Substitutions in a nanobody against an ArsC/Spx/MgsR family protein

The target is an ArsC/Spx/MgsR family protein from Saccharicrinis aurantiacus, and the binder is a nanobody. Both chains are numbered sequentially from their first residue, not by an antibody scheme.

Target sequence: MKVIFFEKPGCINNTKQKALLAEHNVEVEAKSLLTEQWTKESLRPFFGNLPINKWFNSTAPSIKNGNIKPSDFDEESAIEVMLKEPLLIRRPLMIIDGHRVCGFDHPKVQKLINNIDTSELLVCPQQNNKCD

Starting nanobody sequence: QVQLVESGGGLVQAGGSLRLSCAASGRTFRIDAMGWFRQAPGKERESVAAITWRRGGTHYADSVKGRFTISRDNSKNTVYLQMNSLKPEDTAVYYCAAMVRSESDPDTEEEYWGQGTQVTVSS

Folding the sequences together gives this model.
């Protein structure tokens, strides 16, 4: 299985995330989020139905120094500022089976690394229905 | 807090080999991953290799695949980088790094870096 992974090159957290994906036989095509030629149309789908404050990288210098507050933005203005300053974009952005997602905590990403307690998933269908 | 100490750097001729070591000390029981990064003069720091601590999953930069091997010894809290078939473009300061789960917030990880070790590959 192959995914596209938009990262900050040299980031240890993104590098750990790629090693975790490889551990689960996920092939990663890494790209630099910072040099990607983003447009409004190409960037917006990654955020899906996330609240706008979850689109932002809270550790970005502009946010940490108070110059930018995620709460001040609507959908269009958030995208516009991110096109000007890609460090504001929450990492990683990923494409998984054609689906664009934001954040390593996204359910589609967590499913790839089996971050669900499988002992709870071994529920017998009869037990799960409780009808028997 | 975790402290990282690299060793094994030096000067080597092209085609040669070096083995880097990085020993972690301090509160090491929450290490989730370790890795090697490098920075050449005038360039940005780049990932070289990483290994997950419990299961040993690895990642390599394309430029080093087939030549470099990362490994770990969990009993010594040590990660290694075996560098074979070295090229002049491998010349850089090599840094060890670790991701460590926070004791106070299990959803937070802290990153720790070594001071670096110089690797110089002469033609």
């Amino acid at each position: 299985m192959k995914v596209i992974f938009f990262e900050k090159p040299g980031c240890i957290n993104n590098t750990k995330q790629k090693a975790l994906l490889a551990e689960h036989n996920v092939e990663v095509e890494a790209k630099s989020l910072l040099t990607e030629q983003w447009t409004k149309e190409s960037l917006r789908p990654f955020f899906g139905n996330l609240p706008i404050n979850k689109w932002f990288n809270s550790t970005a210098p502009s946010i940490k120094n108070g110059n930018i507050k995620p709460s001040d933005f609507d959908e269009e203005s958030a995208i516009e500022v991110m096109l000007k300053e890609p460090l504001l974009i929450r990492r990683p952005l990923m494409i998984i089976d054609g689906h664009r997602v934001c954040g390593f905590d996204h359910p589609k990403v967590q499913k790839l690394i089996n971050n669900i307690d499988t002992s709870e998933l071994l529920v017998c269908p009869q037990q799960n229905n409780k009808c028997d | 807090q975790v402290q990282l100490v690299e060793s094994g750097g030096g000067l080597v001729q092209a085609g040669g080999s070096l083995r880097l070591s990085c020993a972690a000390s301090g509160r090491t029981f929450r290490i989730d991953a370790m890795g090697w990064f490098r920075q050449a003069p005038g360039k940005e720091r780049e990932s070289v290799a990483a290994i997950t601590w419990r299961r040993g999953g690895t990642h390599y930069a394309d430029s080093v695949k087939g030549r470099f091997t990362i490994s770990r010894d969990n009993s010594k809290n040590t990660v290694y980088l075996q560098m074979n078939s070295l090229k002049p473009e491998d010349t850089a300061v090599y840094y060890c790094a670790a991701m460590v789960r926070s004791e106070s917030d299990p959803d937070t990880e802290e990153e720790y870096w070594g001071q670096g070790t110089q690797v110089t590959v002469s033609s």

Every structure and every change in binding reported here is computed, by a model that scores predicted interfaces; none has been measured.

The first design changes the starting nanobody by one substitution, alanine 33 to proline. It is flagged for a possible affinity loss, and the predicted loss is large. Ala33 lies in CDR1, where its small side chain rests against target Lys16. With proline, the model no longer places this residue with confidence. Proline's ring restricts the backbone, which may disturb the loop. The starting nanobody remains the running best.

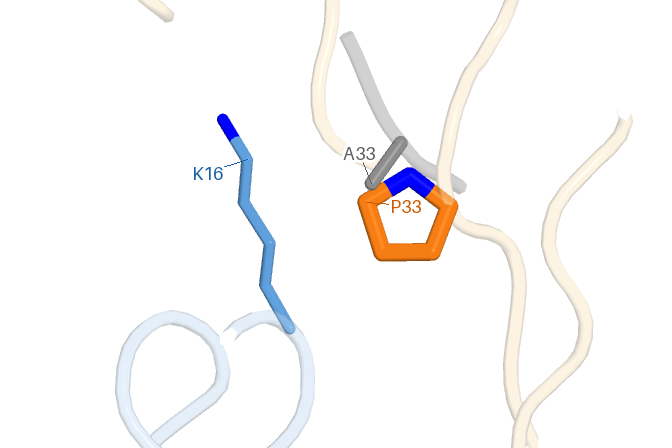
Close-up of alanine 33 to proline, with the old side chain in gray, the new one in orange and target Lys16 in blue. Only one of the repeated predictions is pictured each time, with dashes for its possible hydrogen bonds; only those that persist from model to model count as bonds in the text.

The next design carries arginine 55 to leucine. Its affinity annotation is a predicted improvement over the running best. Residue 55 is in CDR2 and lies against target Glu23 both before and after the change. Arginine has the charge to attract glutamate, but the model shows only packing between them, with no salt bridge. Leucine may do better because it has no charge to strip of water. The binder's Ala50 also gains a contact with target Thr15. Leucine 55 is carried forward in the new running best.

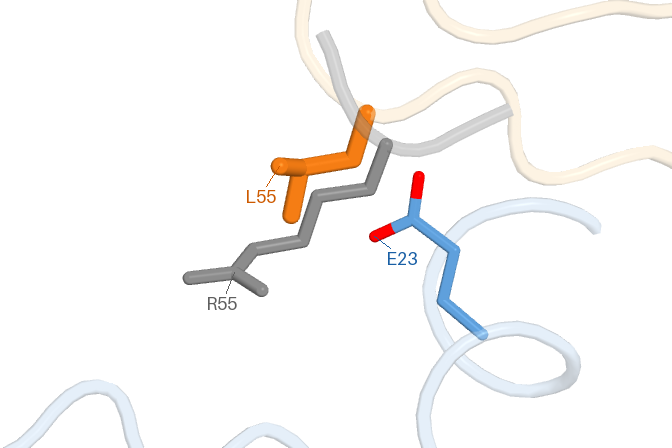
Close-up of arginine 55 to leucine, drawn with target Glu23.

Glycine 57 to arginine follows. In the model, this substitution renders the binder far less sticky toward the target. Gly57, also in CDR2, has no side chain to offer; its backbone hydrogen-bonds to target Glu23. The arginine variant has no reliable placement here, even though its positive charge might have been expected to suit glutamate. The likeliest reason is bulk, since any side chain needs room that glycine leaves free. The running best is unchanged.

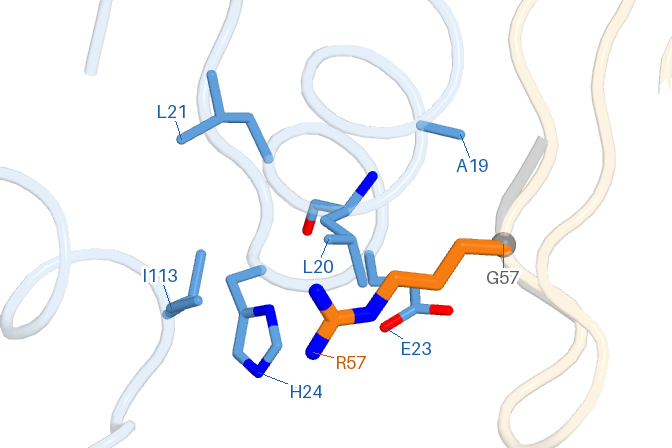
Close-up of glycine 57 to arginine, laid onto the earlier design's pose, with target Ala19, Leu20, Leu21, Glu23, His24 and Ile113.

Binding is next assessed for the alanine 50 to serine variant, which is predicted to bind far less strongly than the running best. Ala50 sits in CDR2 and touches target Thr15. Serine is only slightly larger, yet the model loses confidence in its position. The added hydroxyl makes a greasy residue polar, and that may be poorly tolerated where alanine was packed. The size of the drop is still surprising for so small a change. Alanine 50 stays.

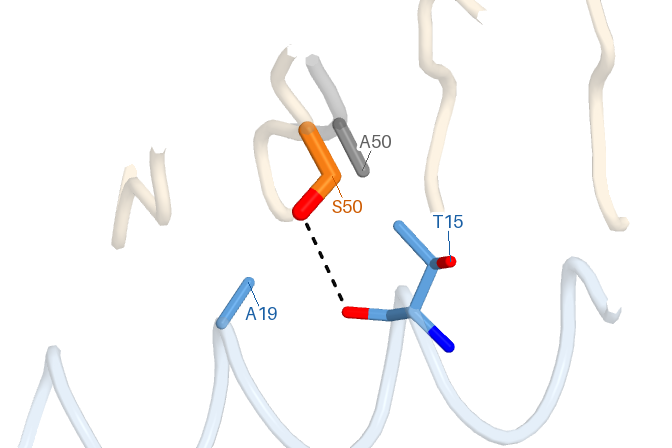
Close-up of alanine 50 to serine, drawn with target Thr15 and Ala19.

The design with threonine 52 to lysine is flagged for a possible affinity loss, again predicted to be large. Thr52, in CDR2, does two jobs in the running best: it packs against target Ala19 and Leu20, and it hydrogen-bonds to target Glu23. Lysine could in principle attract that glutamate, but no dependable pose supports such a pairing. A long, charged chain is probably a poor replacement for a compact residue resting partly on greasy neighbors. The running best stands.

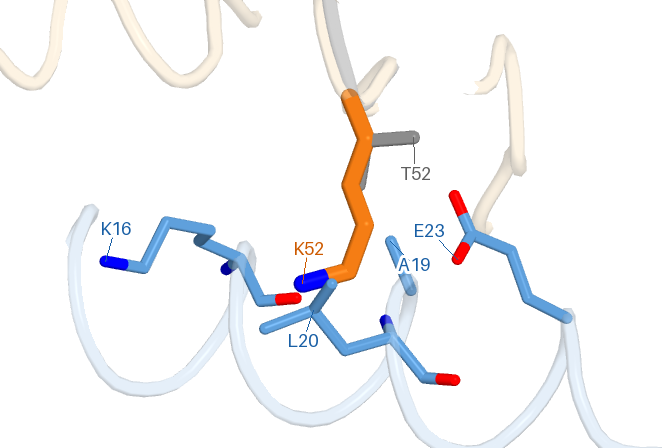
Close-up of threonine 52 to lysine, laid onto the earlier design's pose, with target Lys16, Ala19, Leu20 and Glu23.

At the same position, threonine 52 to aspartate is annotated as a steep predicted decline from the running best. Aspartate is close to threonine in size, so bulk is an unlikely explanation. Its negative charge, however, would sit near target Glu23, and like charges repel. The model finds no trustworthy arrangement for the new residue, and threonine's packing and hydrogen bond are not recovered. Threonine 52 is retained.

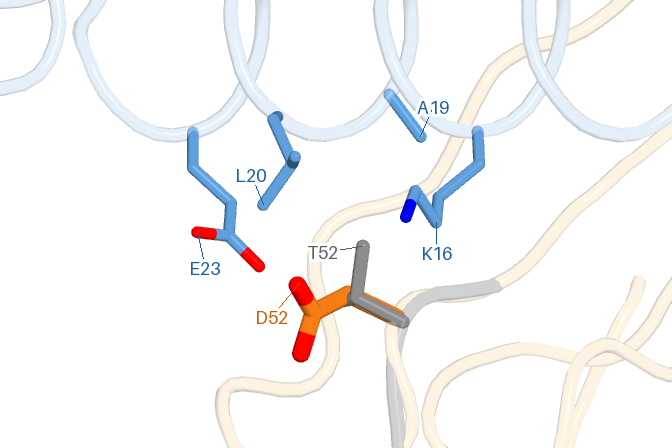
Close-up of threonine 52 to aspartate, laid onto the earlier design's pose, with target Lys16, Ala19, Leu20 and Glu23.

Two CDR3 substitutions come together in the next design: alanine 97 to phenylalanine and glutamate 109 to glutamine. The pair is predicted to leave the binder much less sticky toward the target. In the running best, Ala97 packs against target Ile12 and Glu109 forms a salt bridge with target Lys16. Neither replacement is placed with confidence. Glutamine is neutral and cannot form that salt bridge, which may contribute, but phenylalanine's added bulk could matter as much. The two effects cannot be separated, and neither change is kept.

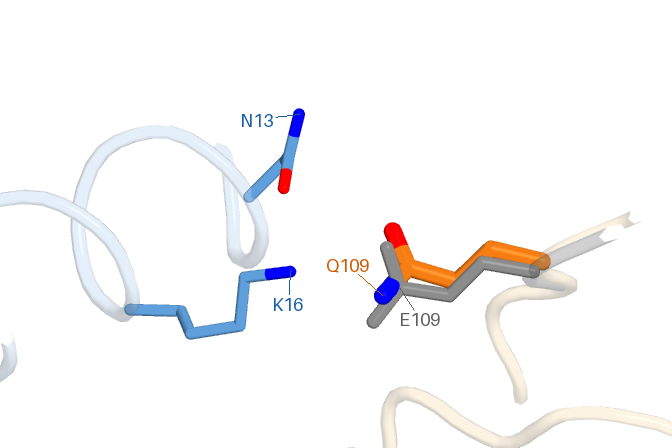
Close-up of glutamate 109 to glutamine, laid onto the earlier design's pose, with target Asn13 and Lys16.

Glycine 57 to leucine returns to the CDR2 position tried earlier with arginine. This variant is predicted to bind far less strongly than the running best. Leucine is uncharged, so the failure does not depend on arginine's charge. Once more the residue that offered target Glu23 a backbone hydrogen bond loses its well-defined position. Bulk where glycine has no side chain fits both results. Glycine 57 remains.

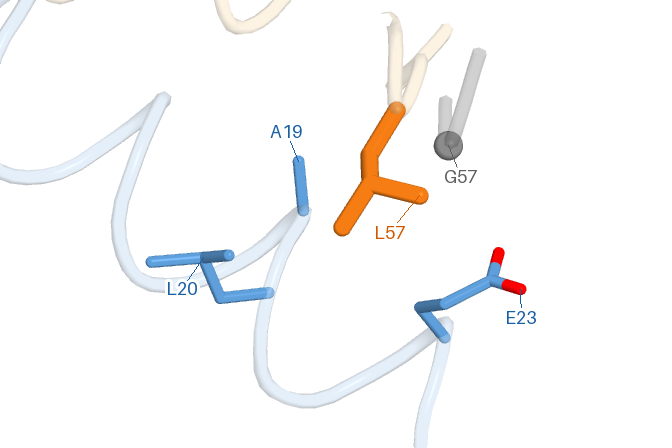
Close-up of glycine 57 to leucine, drawn with target Ala19, Leu20 and Glu23.

The design with threonine 52 to tryptophan is flagged for a possible affinity loss, and a severe one by prediction. Tryptophan offers a broad aromatic surface to target Ala19 and Leu20, but the model does not settle on a pose for it. It is far larger than threonine, so crowding is a reasonable inference. Threonine's hydrogen bond to target Glu23 is not replaced either. The running best keeps threonine 52.

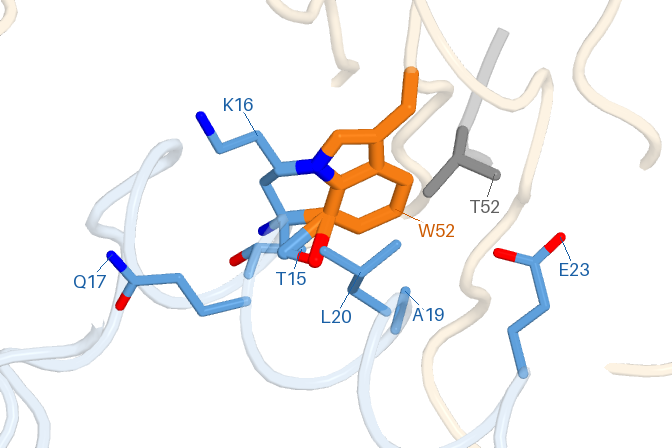
Close-up of threonine 52 to tryptophan, drawn with target Thr15, Lys16, Gln17, Ala19, Leu20 and Glu23.

For histidine 59 to tryptophan, the affinity annotation is a predicted improvement over the running best. Residue 59 is at the end of CDR2. Histidine packs against target Lys18 and Ala19; tryptophan keeps both contacts and adds target Thr15. Its larger aromatic surface probably accounts for the wider coverage. Elsewhere, the binder's Ser47 gains a hydrogen bond to target Thr15, while its framework Phe37 gives up a contact with target Cys11. Tryptophan 59 joins leucine 55 in the new running best.

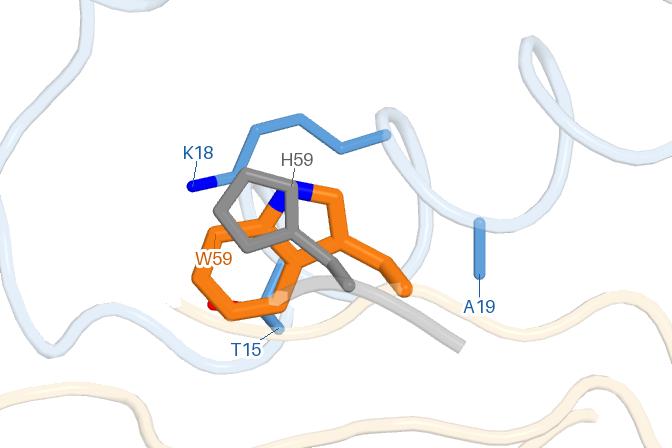
Close-up of histidine 59 to tryptophan, drawn with target Thr15, Lys18 and Ala19.

Glutamate 111 to lysine, in CDR3, is modelled as making the binder far less sticky toward the target. Here the contacts do not explain the result: Glu111 packs against target Ile12, and so does the lysine that replaces it. What does change is the charge, from negative to positive. That reversal may be unfavorable in this part of the interface, although no lost contact demonstrates it. Glutamate 111 stays in the running best.

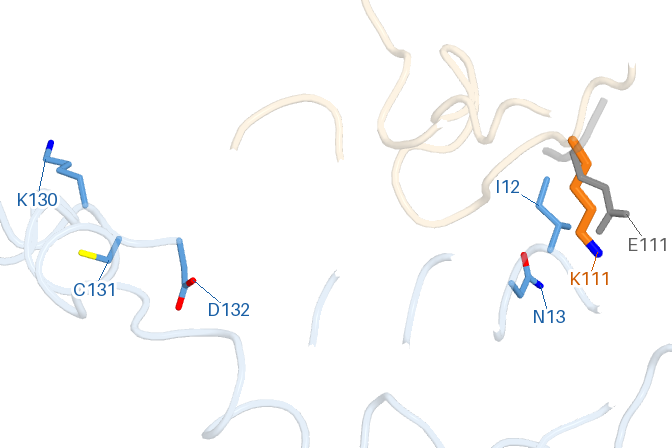
Close-up of glutamate 111 to lysine, drawn with target Ile12, Asn13, Lys130, Cys131 and Asp132.

The serine 104 to glycine variant is predicted to bind about as strongly as the running best. Residue 104 is in CDR3 but makes no steady contact with the target, either as serine or as glycine. Removing a small side chain that touches nothing on the target would be expected to matter little. The substitution is not carried forward on this result.

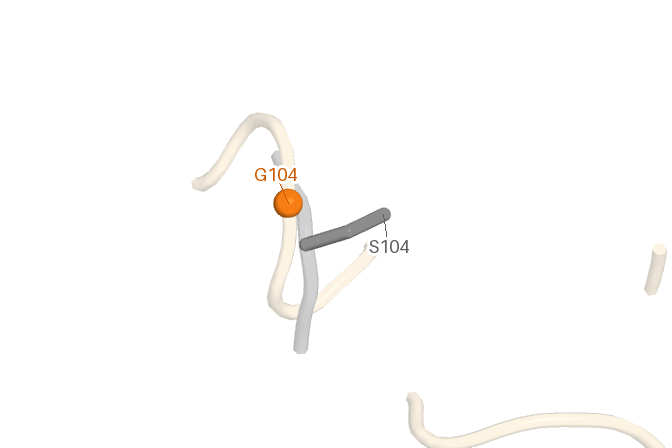
Close-up of serine 104 to glycine, with no target residue near enough to be drawn.

The next design combines alanine 50 to isoleucine with serine 104 to glycine. It is flagged for a possible affinity gain over the running best. Isoleucine 50 keeps alanine's contact with target Thr15 and extends to target Lys16, while residue 104 still touches nothing steadily. The binder's Ala97 loses its contact with target Ile12, evidently without canceling the predicted benefit. Because glycine 104 alone made about no difference, the gain probably comes from isoleucine's larger greasy surface, though isoleucine was not tested alone. Both changes enter the new running best.

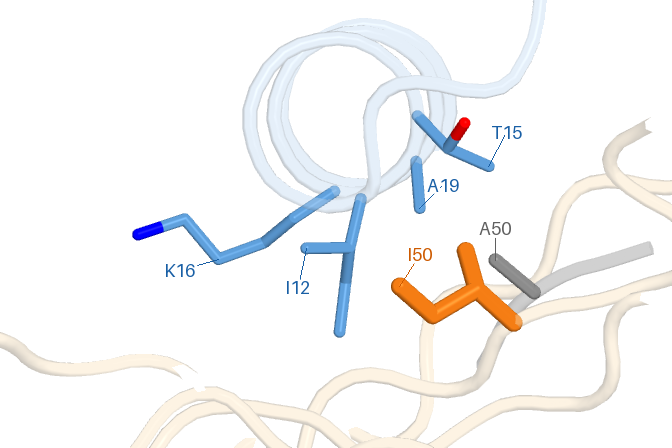
Close-up of alanine 50 to isoleucine, drawn with target Ile12, Thr15, Lys16 and Ala19.

Alanine 33 to proline and glycine 57 to phenylalanine are then combined. The affinity annotation is a sharp predicted decline from the running best. Neither new residue has a credible position, whereas Ala33 had packed against target Lys16 and the Gly57 backbone had hydrogen-bonded to target Glu23. Proline 33 was already unfavorable alone in an earlier background, and phenylalanine again puts bulk at position 57. Either could be responsible, and this design does not divide the blame. Both original residues are kept.

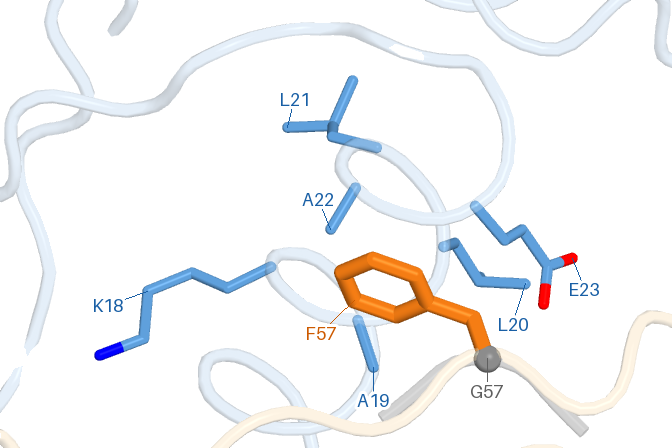
Close-up of glycine 57 to phenylalanine, laid onto the earlier design's pose, with target Lys18, Ala19, Leu20, Leu21, Ala22 and Glu23.

Glutamate 111 to arginine is also predicted to render the binder far less sticky toward the target. Unlike lysine at this position, arginine has no confident placement, so the packing of Glu111 against target Ile12 is not reliably preserved. Both variants exchange a negative charge for a positive one, which makes charge reversal a plausible common cause. Glutamate 111 is retained.

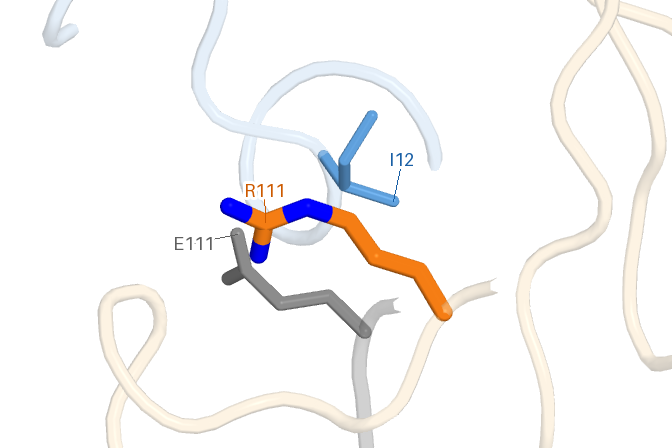
Close-up of glutamate 111 to arginine, drawn with target Ile12.

The overall best is therefore the design carrying isoleucine 50, leucine 55, tryptophan 59 and glycine 104. It is predicted to bind far more strongly than the starting nanobody, and its modelled interface is confident.

Final nanobody sequence: QVQLVESGGGLVQAGGSLRLSCAASGRTFRIDAMGWFRQAPGKERESVAIITWRLGGTWYADSVKGRFTISRDNSKNTVYLQMNSLKPEDTAVYYCAAMVRSEGDPDTEEEYWGQGTQVTVSS

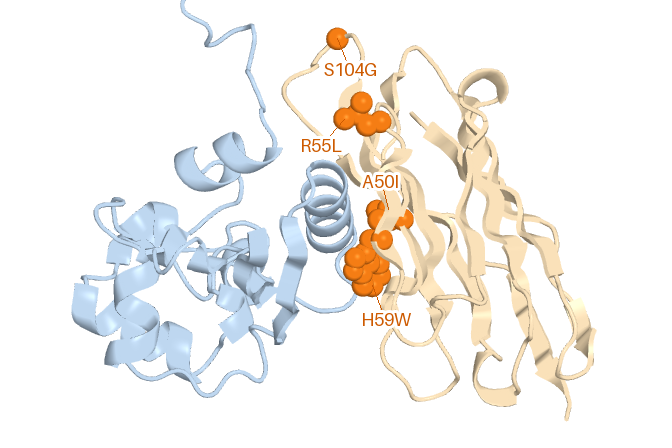
The whole final complex, with the target in pale blue, the binder in pale orange and the side chains that differ from the start as orange spheres.

The predictions favor a binder whose CDR2 covers the target stretch from Thr15 to Glu23 with mostly uncharged side chains. Position 50 favors a greasy residue, with isoleucine apparently better than alanine and serine poor. Position 55 favors leucine over arginine, despite the nearby target Glu23. Position 59 favors the broad aromatic surface of tryptophan. That preference is local: at position 52 tryptophan fails, as do lysine and aspartate, and compact threonine, which both packs and hydrogen-bonds, is the only residue that holds up. Position 57 should stay glycine, since arginine and leucine both fail there and the phenylalanine design fails too.

In CDR1, position 33 favors small alanine over proline. In CDR3, glutamate 111 should not become lysine or arginine. Glutamate 109 is best kept for its salt bridge with target Lys16, but its replacement was tested only alongside a change at position 97, so its own importance is unproven. Position 104 appears free to vary between serine and glycine. Phe37, Ser47, Met99 and Trp113 also touch the target in the final model, but none was varied, so keeping them is caution and not a tested lesson.